The target was a DUF3237 domain-containing protein.

Target sequence: MNFEEILTVNVKIQSAIDLKNNNGDSVVMISFTGDVKSKYFEGQVLPGGIDTQIIGKSGDRHTLSARYMLEGKDYTGETCKMFIENNGDMNKNLQGVLFRTYPKIITDSKALDFMNHDILVGEGFPAEDGVKIVIYRAI

Starting minibinder: GRIVRFEVIFAKKGGSTKTLDVDLDDGLEPDPEEEAAVTKELFNFFKKNGKMTDKVAQIFARQVYLILKSRLQ

The predicted pose of the binder on its target:
Amino acid sequence: MNFEEILTVNVKIQSAIDLKNNNGDSVVMISFTGDVKSKYFEGQVLPGGIDTQIIGKSGDRHTLSARYMLEGKDYTGETCKMFIENNGDMNKNLQGVLFRTYPKIITDSKALDFMNHDILVGEGFPAEDGVKIVIYRAI
Amino acid sequence: GRIVRFEVIFAKKGGSTKTLDVDLDDGLEPDPEEEAAVTKELFNFFKKNGKMTDKVAQIFARQVYLILKSRLQ
């Protein structure tokens, strides 16, 4: 199976709020800003996006789930919105990427309709003041 | 303790792989002194290599510490 890079999301972390729980799972909620640049779409992260991370008591699980809206232009020049729900896990191999995800995208762009239906995967990398998330489609 | 190697690719032009070796106890119980020391090493690692503000580097340091401990289990 081959993959094509379709989006790069440049995330800037704004704040983090946590629930540290000695009796069970802990939670971190992270707010952020950012932008997207790619051959298919360029735009900005709208306010209100949250990355919710759930961390098992013993460190056995560390999941992330981010929901956010983008607004920008597709490669045909048409204005559109793109919702991303990015679910995944922190990379326990401690080698290479920081996290891996299986994103879901919903967009009103006709030119980018493949993003509504294709199998997508994501990788996260630490970057200045945040993360860089690269999203790929299976081809 | 056990030496655990953390290796990550920073998103810079062309990518930049950096490594940090960390000495961790094998135990399952919380160890506040270990957590503080390892988090400080990770904080410095992210500050140096990621050009991060203190707040962001601290967030990453805490998250990676949890990953490092989970790998020993």
């Amino acid at each position: 199976m081959n993959f094509e890079e379709i989006l790069t999301v440049n995330v800037k972390i704004q704040s983090a709020i946590d629930l540290k729980n000695n009796n069970g799972d802990s939670v971190v909620m992270i707010s952020f800003t950012g932008d997207v640049k790619s051959k298919y779409f360029e735009g900005q992260v709208l306010p209100g996006g949250i990355d919710t991370q759930i961390i098992g008591k013993s460190g056995d699980r560390h999941t992330l789930s981010a929901r956010y809206m983008l607004e920008g232009k597709d490669y045909t020049g048409e204005t559109c919105k793109m919702f991303i729900e990015n679910n995944g896990d922190m990379n326990k191999n401690l080698q290479g990427v920081l996290f891996r995800t299986y994103p879901k995208i919903i967009t009103d762009s006709k030119a980018l309709d493949f993003m509504n239906h294709d199998i997508l995967v994501g990788e996260g990398f630490p970057a200045e003041d945040g993360v860089k998330i690269v999203i790929y489609r299976a081809i | 303790g056990r030496i655990v190697r953390f290796e990550v690719i920073f998103a810079k032009k062309g990518g930049s792989t950096k490594t940090l070796d960390v000495d961790l106890d094998d135990g399952l119980e919380p160890d506040p002194e270990e957590e503080a020391a390892v988090t400080k090493e990770l904080f410095n690692f992210f500050k140096k290599n990621g050009k991060m503000t203190d707040k962001v580097a601290q967030i990453f340091a805490r998250q990676v510490y949890l990953i490092l401990k989970s790998r020993l289990q």

All structures and binding outcomes here were predicted computationally, and none was measured.

The first mutant, F46Y, changed a phenylalanine in the binder's first helix that rested against target Pro126. The replacement compromised predicted affinity, so the starting design remained the parent sequence. No reliable binding arrangement emerged, possibly because the added hydroxyl did not fit this nonpolar spot.

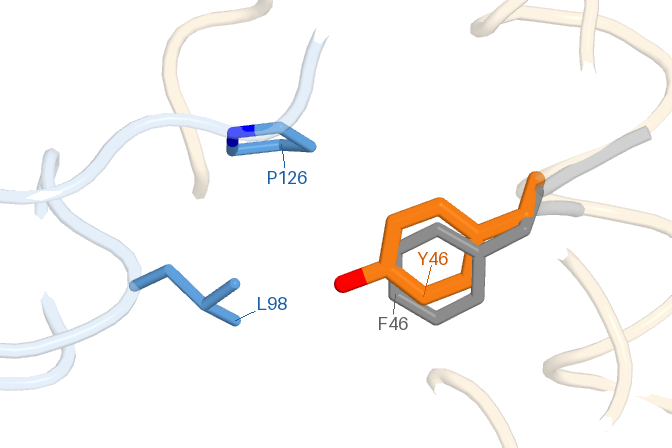
F46Y near target Leu98 and Pro126, with the old side chain gray, the new one orange and target residues blue. Here and below, any dashes link polar atoms that lie close in one sampled model; some don't hold up in repeat predictions, and the text doesn't count them.

V56Q replaced a valine in the second helix that touched target Ile13 and Asp129. This mutant was predicted to perform better than the parent sequence and was carried forward. Gln56 hydrogen-bonded to the backbone of target Ile13, which a valine side chain cannot do. That probably helped, although the whole binder also shifted, losing backbone bonds to target Gly96 and gaining contacts elsewhere.

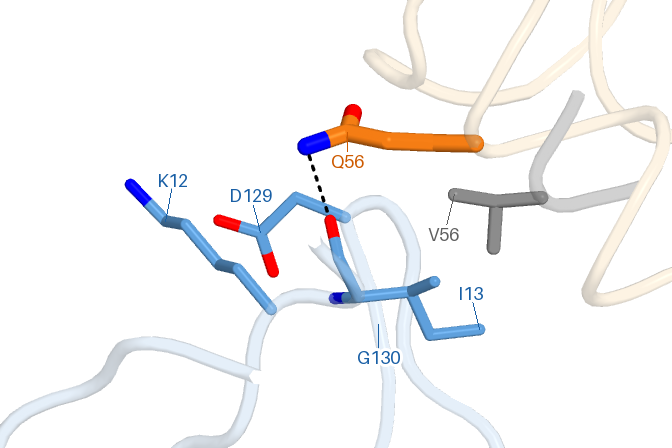
V56Q beside target Ile13 and Asp129.

F60M altered a second-helix ring nestled among target Ile13, Leu98, Pro126 and Val131. What it did, basically, was leave modelled binding as it was, and Phe60 stayed. Methionine reached all of those residues except Leu98, so a flexible hydrophobic chain could apparently stand in for the ring.

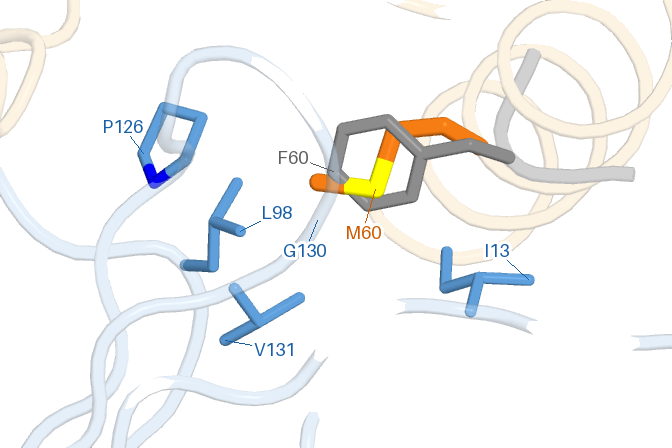
F60M among target Ile13, Leu98, Pro126 and Val131.

The next mutant combined F60E, in that same cluster, with K55R, at a second-helix lysine lying against target Ser15. It underperformed the parent sequence in the prediction and was dropped. Arg55 added a hydrogen bond to the backbone of target Gln14, but Glu60 lost target Leu98, Pro126 and Val131. A charge in that greasy patch was the likelier culprit, though neither replacement was tested alone.

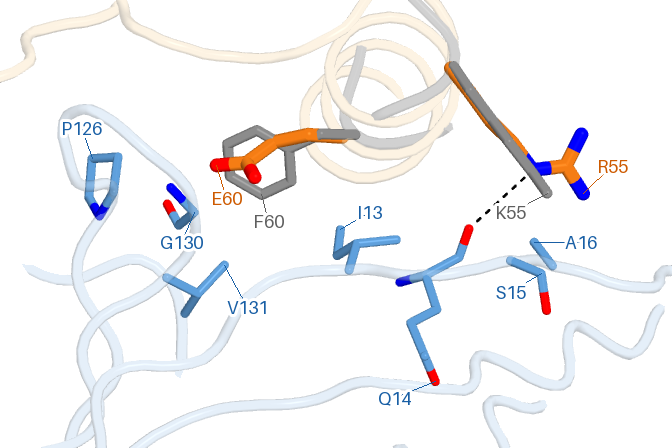
K55R and F60E with target Ile13, Gln14, Ser15 and Pro126.

F6I and I67V shrank a first-strand residue touching target Pro126 and a second-helix residue touching target Met90 and Leu98. The computed call was that binding was far down, and both were discarded. With no dependable complex to inspect, lost hydrophobic contact was only a guess at the cause.

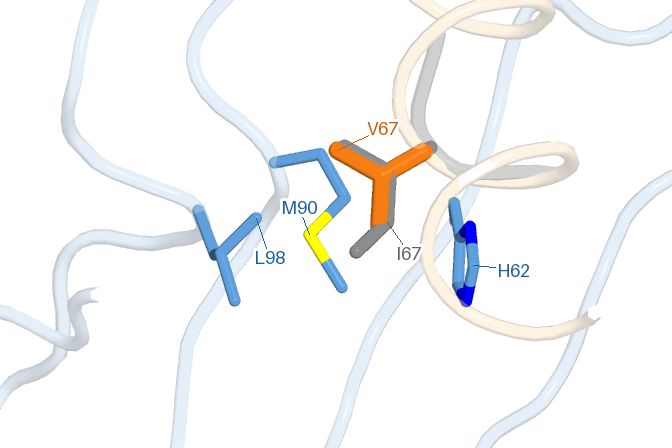
I67V near target His62, Met90 and Leu98.

F6R revisited that strand position alongside I59V, at a second-helix isoleucine spanning target Ile13, Ser15 and Ala16. The pair seemed to hurt predicted binding and was not kept. Arg6 found no consistent partner, and the shorter Val59 no longer reached target Ser15. Either loss could have mattered.

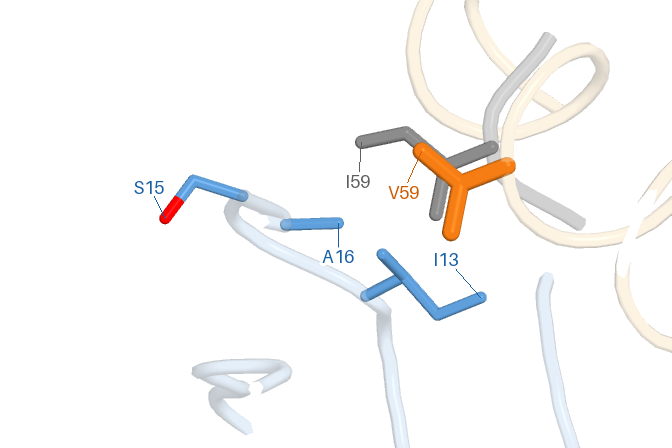
I59V beside target Ile13, Ser15 and Ala16.

R71Q and Q73R came together at the binder's C-terminal end. Arg71 had hydrogen-bonded to the target backbone at Asn91, Leu94 and Val97 and touched Lys92, while Gln73 lay against target Gly59 and Asp60. The replacements boosted predicted affinity, making this mutant the parent sequence. Gln71 now bonded to the backbone of target Leu98, Arg73 to that of Ser58, and binder Ser70 to that of Gly59. Better anchoring to this target loop may have contributed.

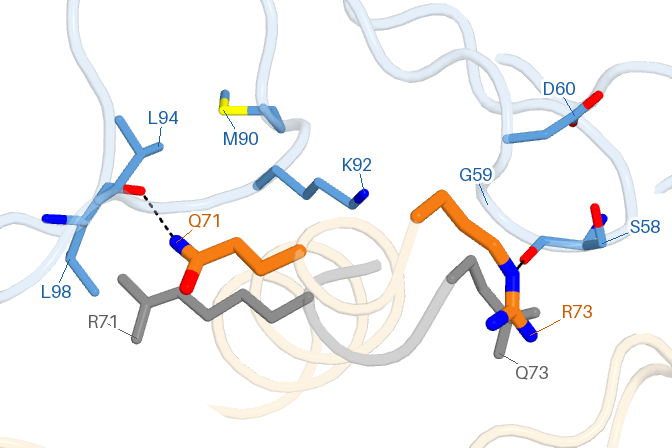
R71Q and Q73R with target Ser58, Gly59, Asp60 and Leu98.

M52L changed a binder loop methionine that leaned on target Asp129 and Gly130. The mutant was computed to perform on par with the parent sequence, which kept Met52. Leucine retained only the Asp129 contact, suggesting that touching Gly130 was dispensable.

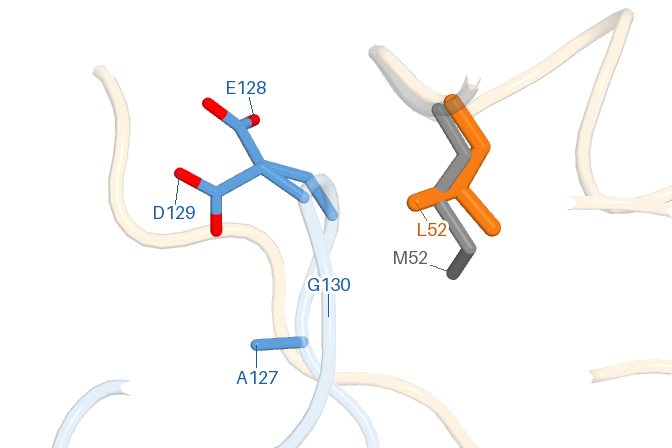
M52L near target Asp129 and Gly130.

R73Q reverted the terminal arginine, which bonded to target Ser58 and touched Gly59 and Asp60. This basically left predicted binding unchanged, and Arg73 was retained. Gln73 gave up the Ser58 bond, while its backbone bonded to target Lys92. Since the arginine was expendable, the earlier gain probably came mainly from R71Q.

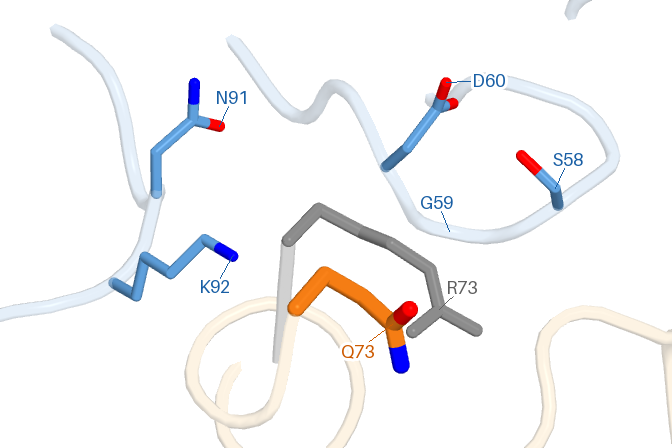
R73Q with target Ser58, Gly59, Asp60 and Lys92.

M52F and K55L replaced the methionine against target Asp129 and Gly130 and the lysine that by now both touched target Ser15 and bonded to the Gln14 backbone. This binder was predicted to fall far short of the parent sequence and was set aside. It could not be placed reliably on the target. Either the bulky ring or the loss of lysine's amine might have been responsible.

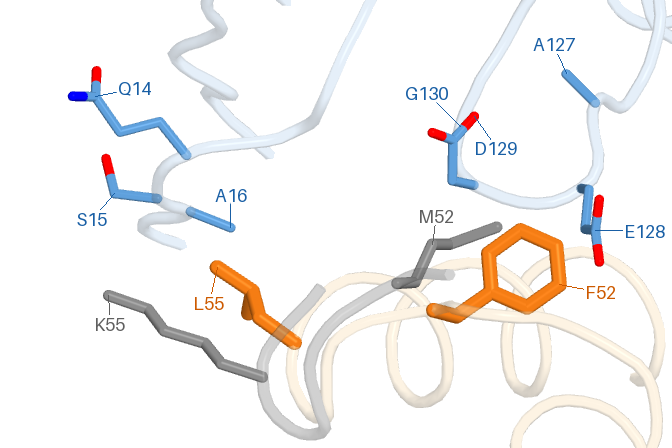
M52F and K55L with target Gln14, Ser15, Asp129 and Gly130.

A11V and K12L lay in the binder's first strand, where Ala11 had no stable partner and Lys12 only grazed target Glu128. Here the call was that predicted binding was up, and both joined the parent sequence. Val11 touched target Phe125 and made backbone-to-backbone hydrogen bonds with Pro126 and Glu128, while Leu12 still made little contact. Valine favors extended strands and may have steadied this pairing, but its effect was not isolated.

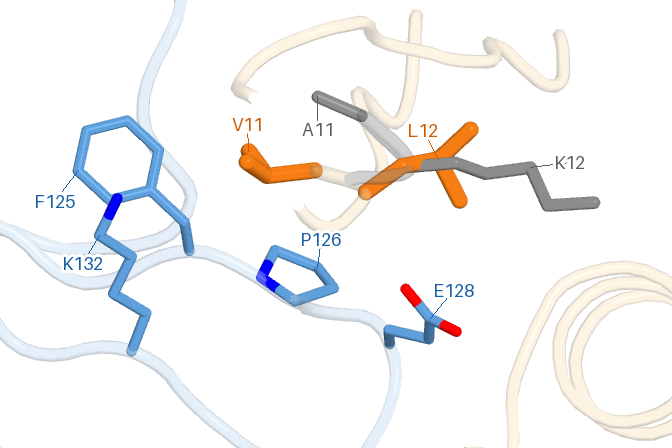
A11V and K12L beside target Phe125, Pro126 and Glu128.

F10T replaced a strand ring covering target Pro126, Ala127 and Glu128, and I67M replaced the isoleucine against target Met90 and Leu98. Together they appeared to hurt modelled binding and were rejected. Thr10 kept only Glu128, Met67 traded Leu98 for target Phe99, and binder Val11 lost its backbone bonds. A loosened strand was a plausible cause, though the helix change could also have contributed.

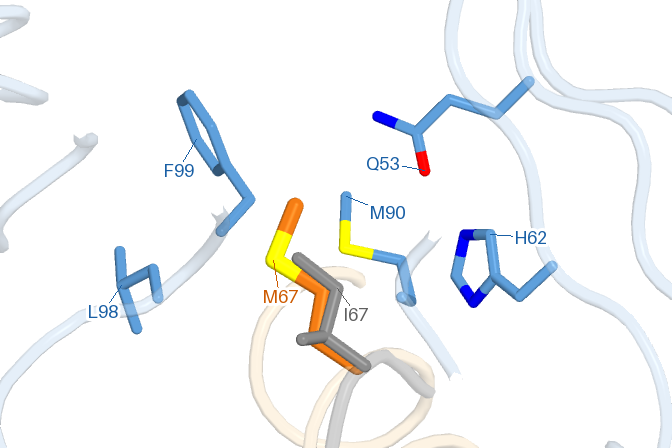
I67M near target Met90, Leu98 and Phe99.

F46L and Q56H changed the binder's phenylalanine against target Pro126 and its glutamine bonded to the backbone of target Ile13. They severely compromised predicted affinity, so the parent sequence stood. No trustworthy complex was obtained. Histidine may have missed glutamine's hydrogen bond, or leucine may have left a gap.

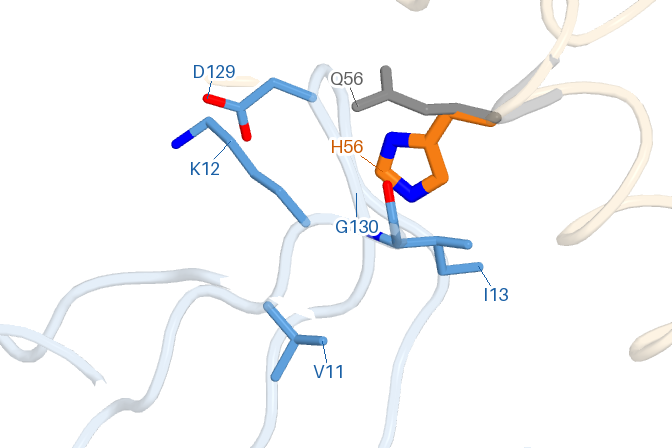
Q56H, overlaid on the earlier design's pose, near target Ile13 and Asp129.

L66F and Q71E both sat in the second helix, where Leu66 just brushed target Ile55 and His62, and Gln71 bonded to the backbone of target Leu98. The mutant was predicted to perform far worse than the parent sequence and was dropped. Its placement was too uncertain to explain why. Glutamate lacks glutamine's hydrogen-bond donor, but crowding by the new ring was also possible.

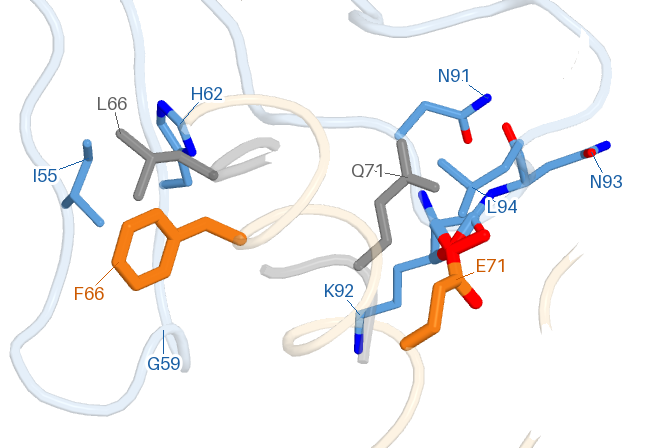
L66F and Q71E with target Ile55, His62 and Lys92.

F10L changed only the strand ring lying over target Pro126, Ala127 and Glu128. What it did was boost predicted binding, and the mutant became the parent sequence. Leu10 held on to Pro126 and Ala127, while binder Leu12 settled against Glu128. A smaller side chain that was still hydrophobic perhaps let the strand fit more closely.

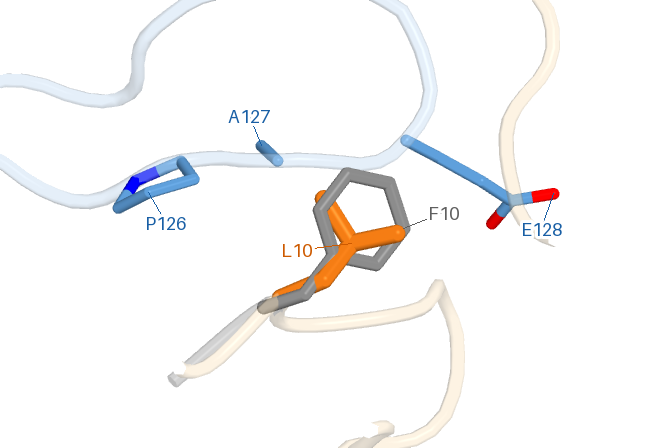
F10L beside target Pro126, Ala127 and Glu128.

K55L, now on its own, removed the lysine that bonded to target Gln14 and touched Ser15. This binder underperformed the parent sequence by a wide predicted margin, and Lys55 stayed. No convincing bound arrangement was found. Leucine's side chain cannot donate the hydrogen bond, a likely reason here and perhaps in the earlier pairing with M52F.

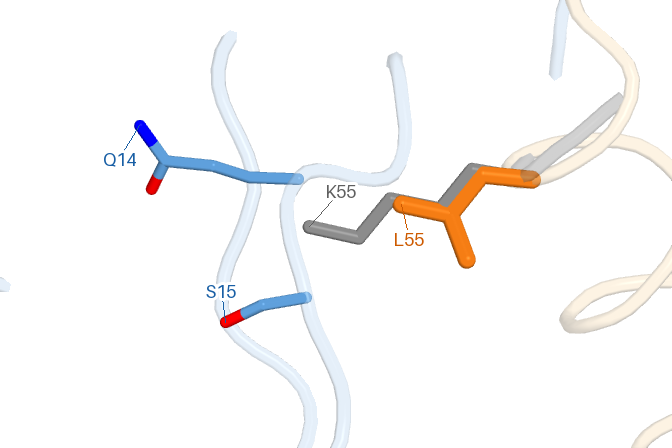
K55L, overlaid on the earlier design's pose, near target Gln14 and Ser15.

V11K changed the strand valine paired with target Pro126 and Glu128, and K51N changed a loop lysine that held Glu128 through a salt bridge and backbone bonding. The computed verdict was that binding was sharply down, and neither was kept. Both positions preserved their backbone bonds, and Asn51 bonded to target Asp129, but the Glu128 salt bridge vanished, as did some distant contacts. That loss or the new charge at position 11 could have been to blame.

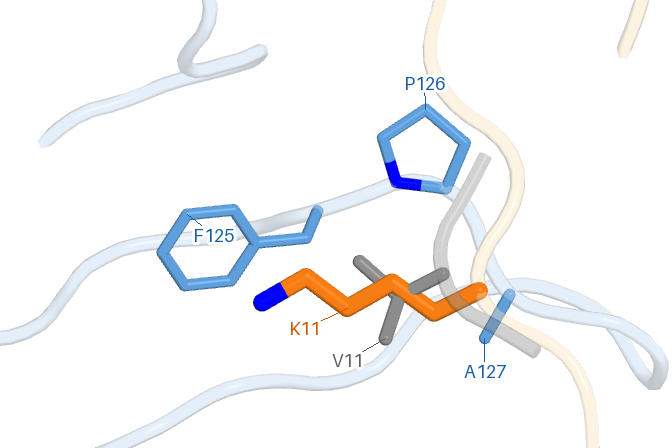
V11K near target Phe125, Pro126 and Ala127.

L10Q and I59P replaced the strand leucine on target Pro126 and Ala127 and the helix isoleucine on target Ile13, Ser15 and Ala16. The pair seemed to hurt predicted binding badly and was discarded. There was no reliable complex to interpret, but proline tends to disrupt helices, and glutamine would have made a hydrophobic contact polar.

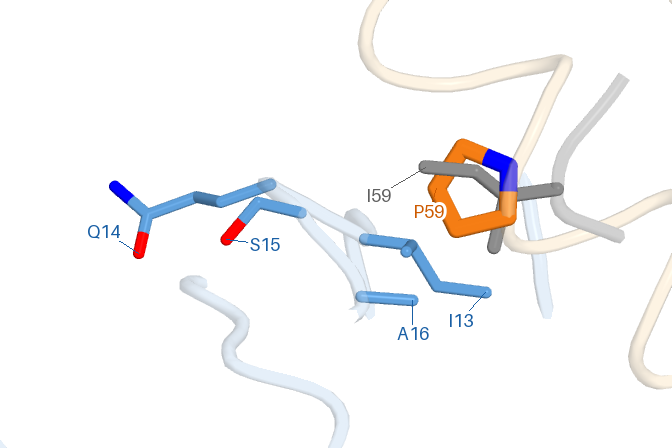
I59P beside target Ile13, Ser15 and Ala16.

The best design overall carried F10L, A11V, K12L, V56Q, R71Q and Q73R. It was predicted to bind far better than the start, with a confidently modelled interface.

Final sequence: GRIVRFEVILVLKGGSTKTLDVDLDDGLEPDPEEEAAVTKELFNFFKKNGKMTDKQAQIFARQVYLILKSQLR

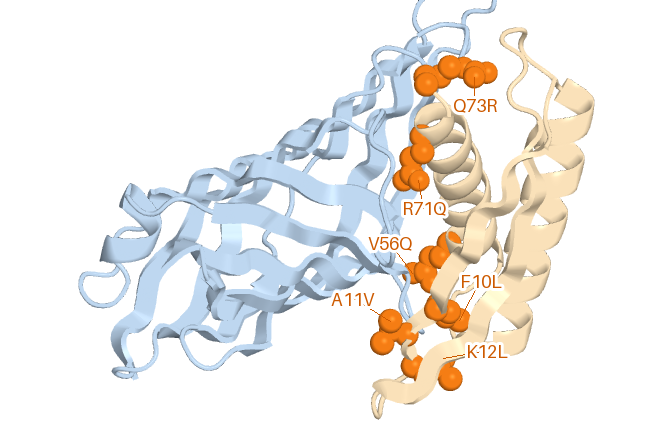
The whole final complex, with the target pale blue, the binder pale orange and side chains that differ from the start as orange spheres.

The predictions favored a binder that paired a strand with the target backbone from Pro126 to Glu128, using medium-sized hydrophobic residues at binder positions 10 to 12, with Lys51 nearby to complement the charge of target Glu128. Along the second helix, they favored hydrophobic side chains at 59, 60 and 67 to cover target Ile13, Met90 and Leu98, with phenylalanine or methionine serving at 60. Around that core, they preferred hydrogen-bond donors able to reach the target backbone, namely binder Lys55, Gln56 and Gln71. Positions 52 and 73 tolerated leucine and glutamine, respectively.

The clearest replacements to avoid were leucine at binder position 55 and tyrosine at 46, each predicted to weaken binding by itself. Acidic residues at 60 or 71, polar residues at 10, lysine at 11 and proline at 59 also looked unfavorable, although that evidence came only from paired replacements.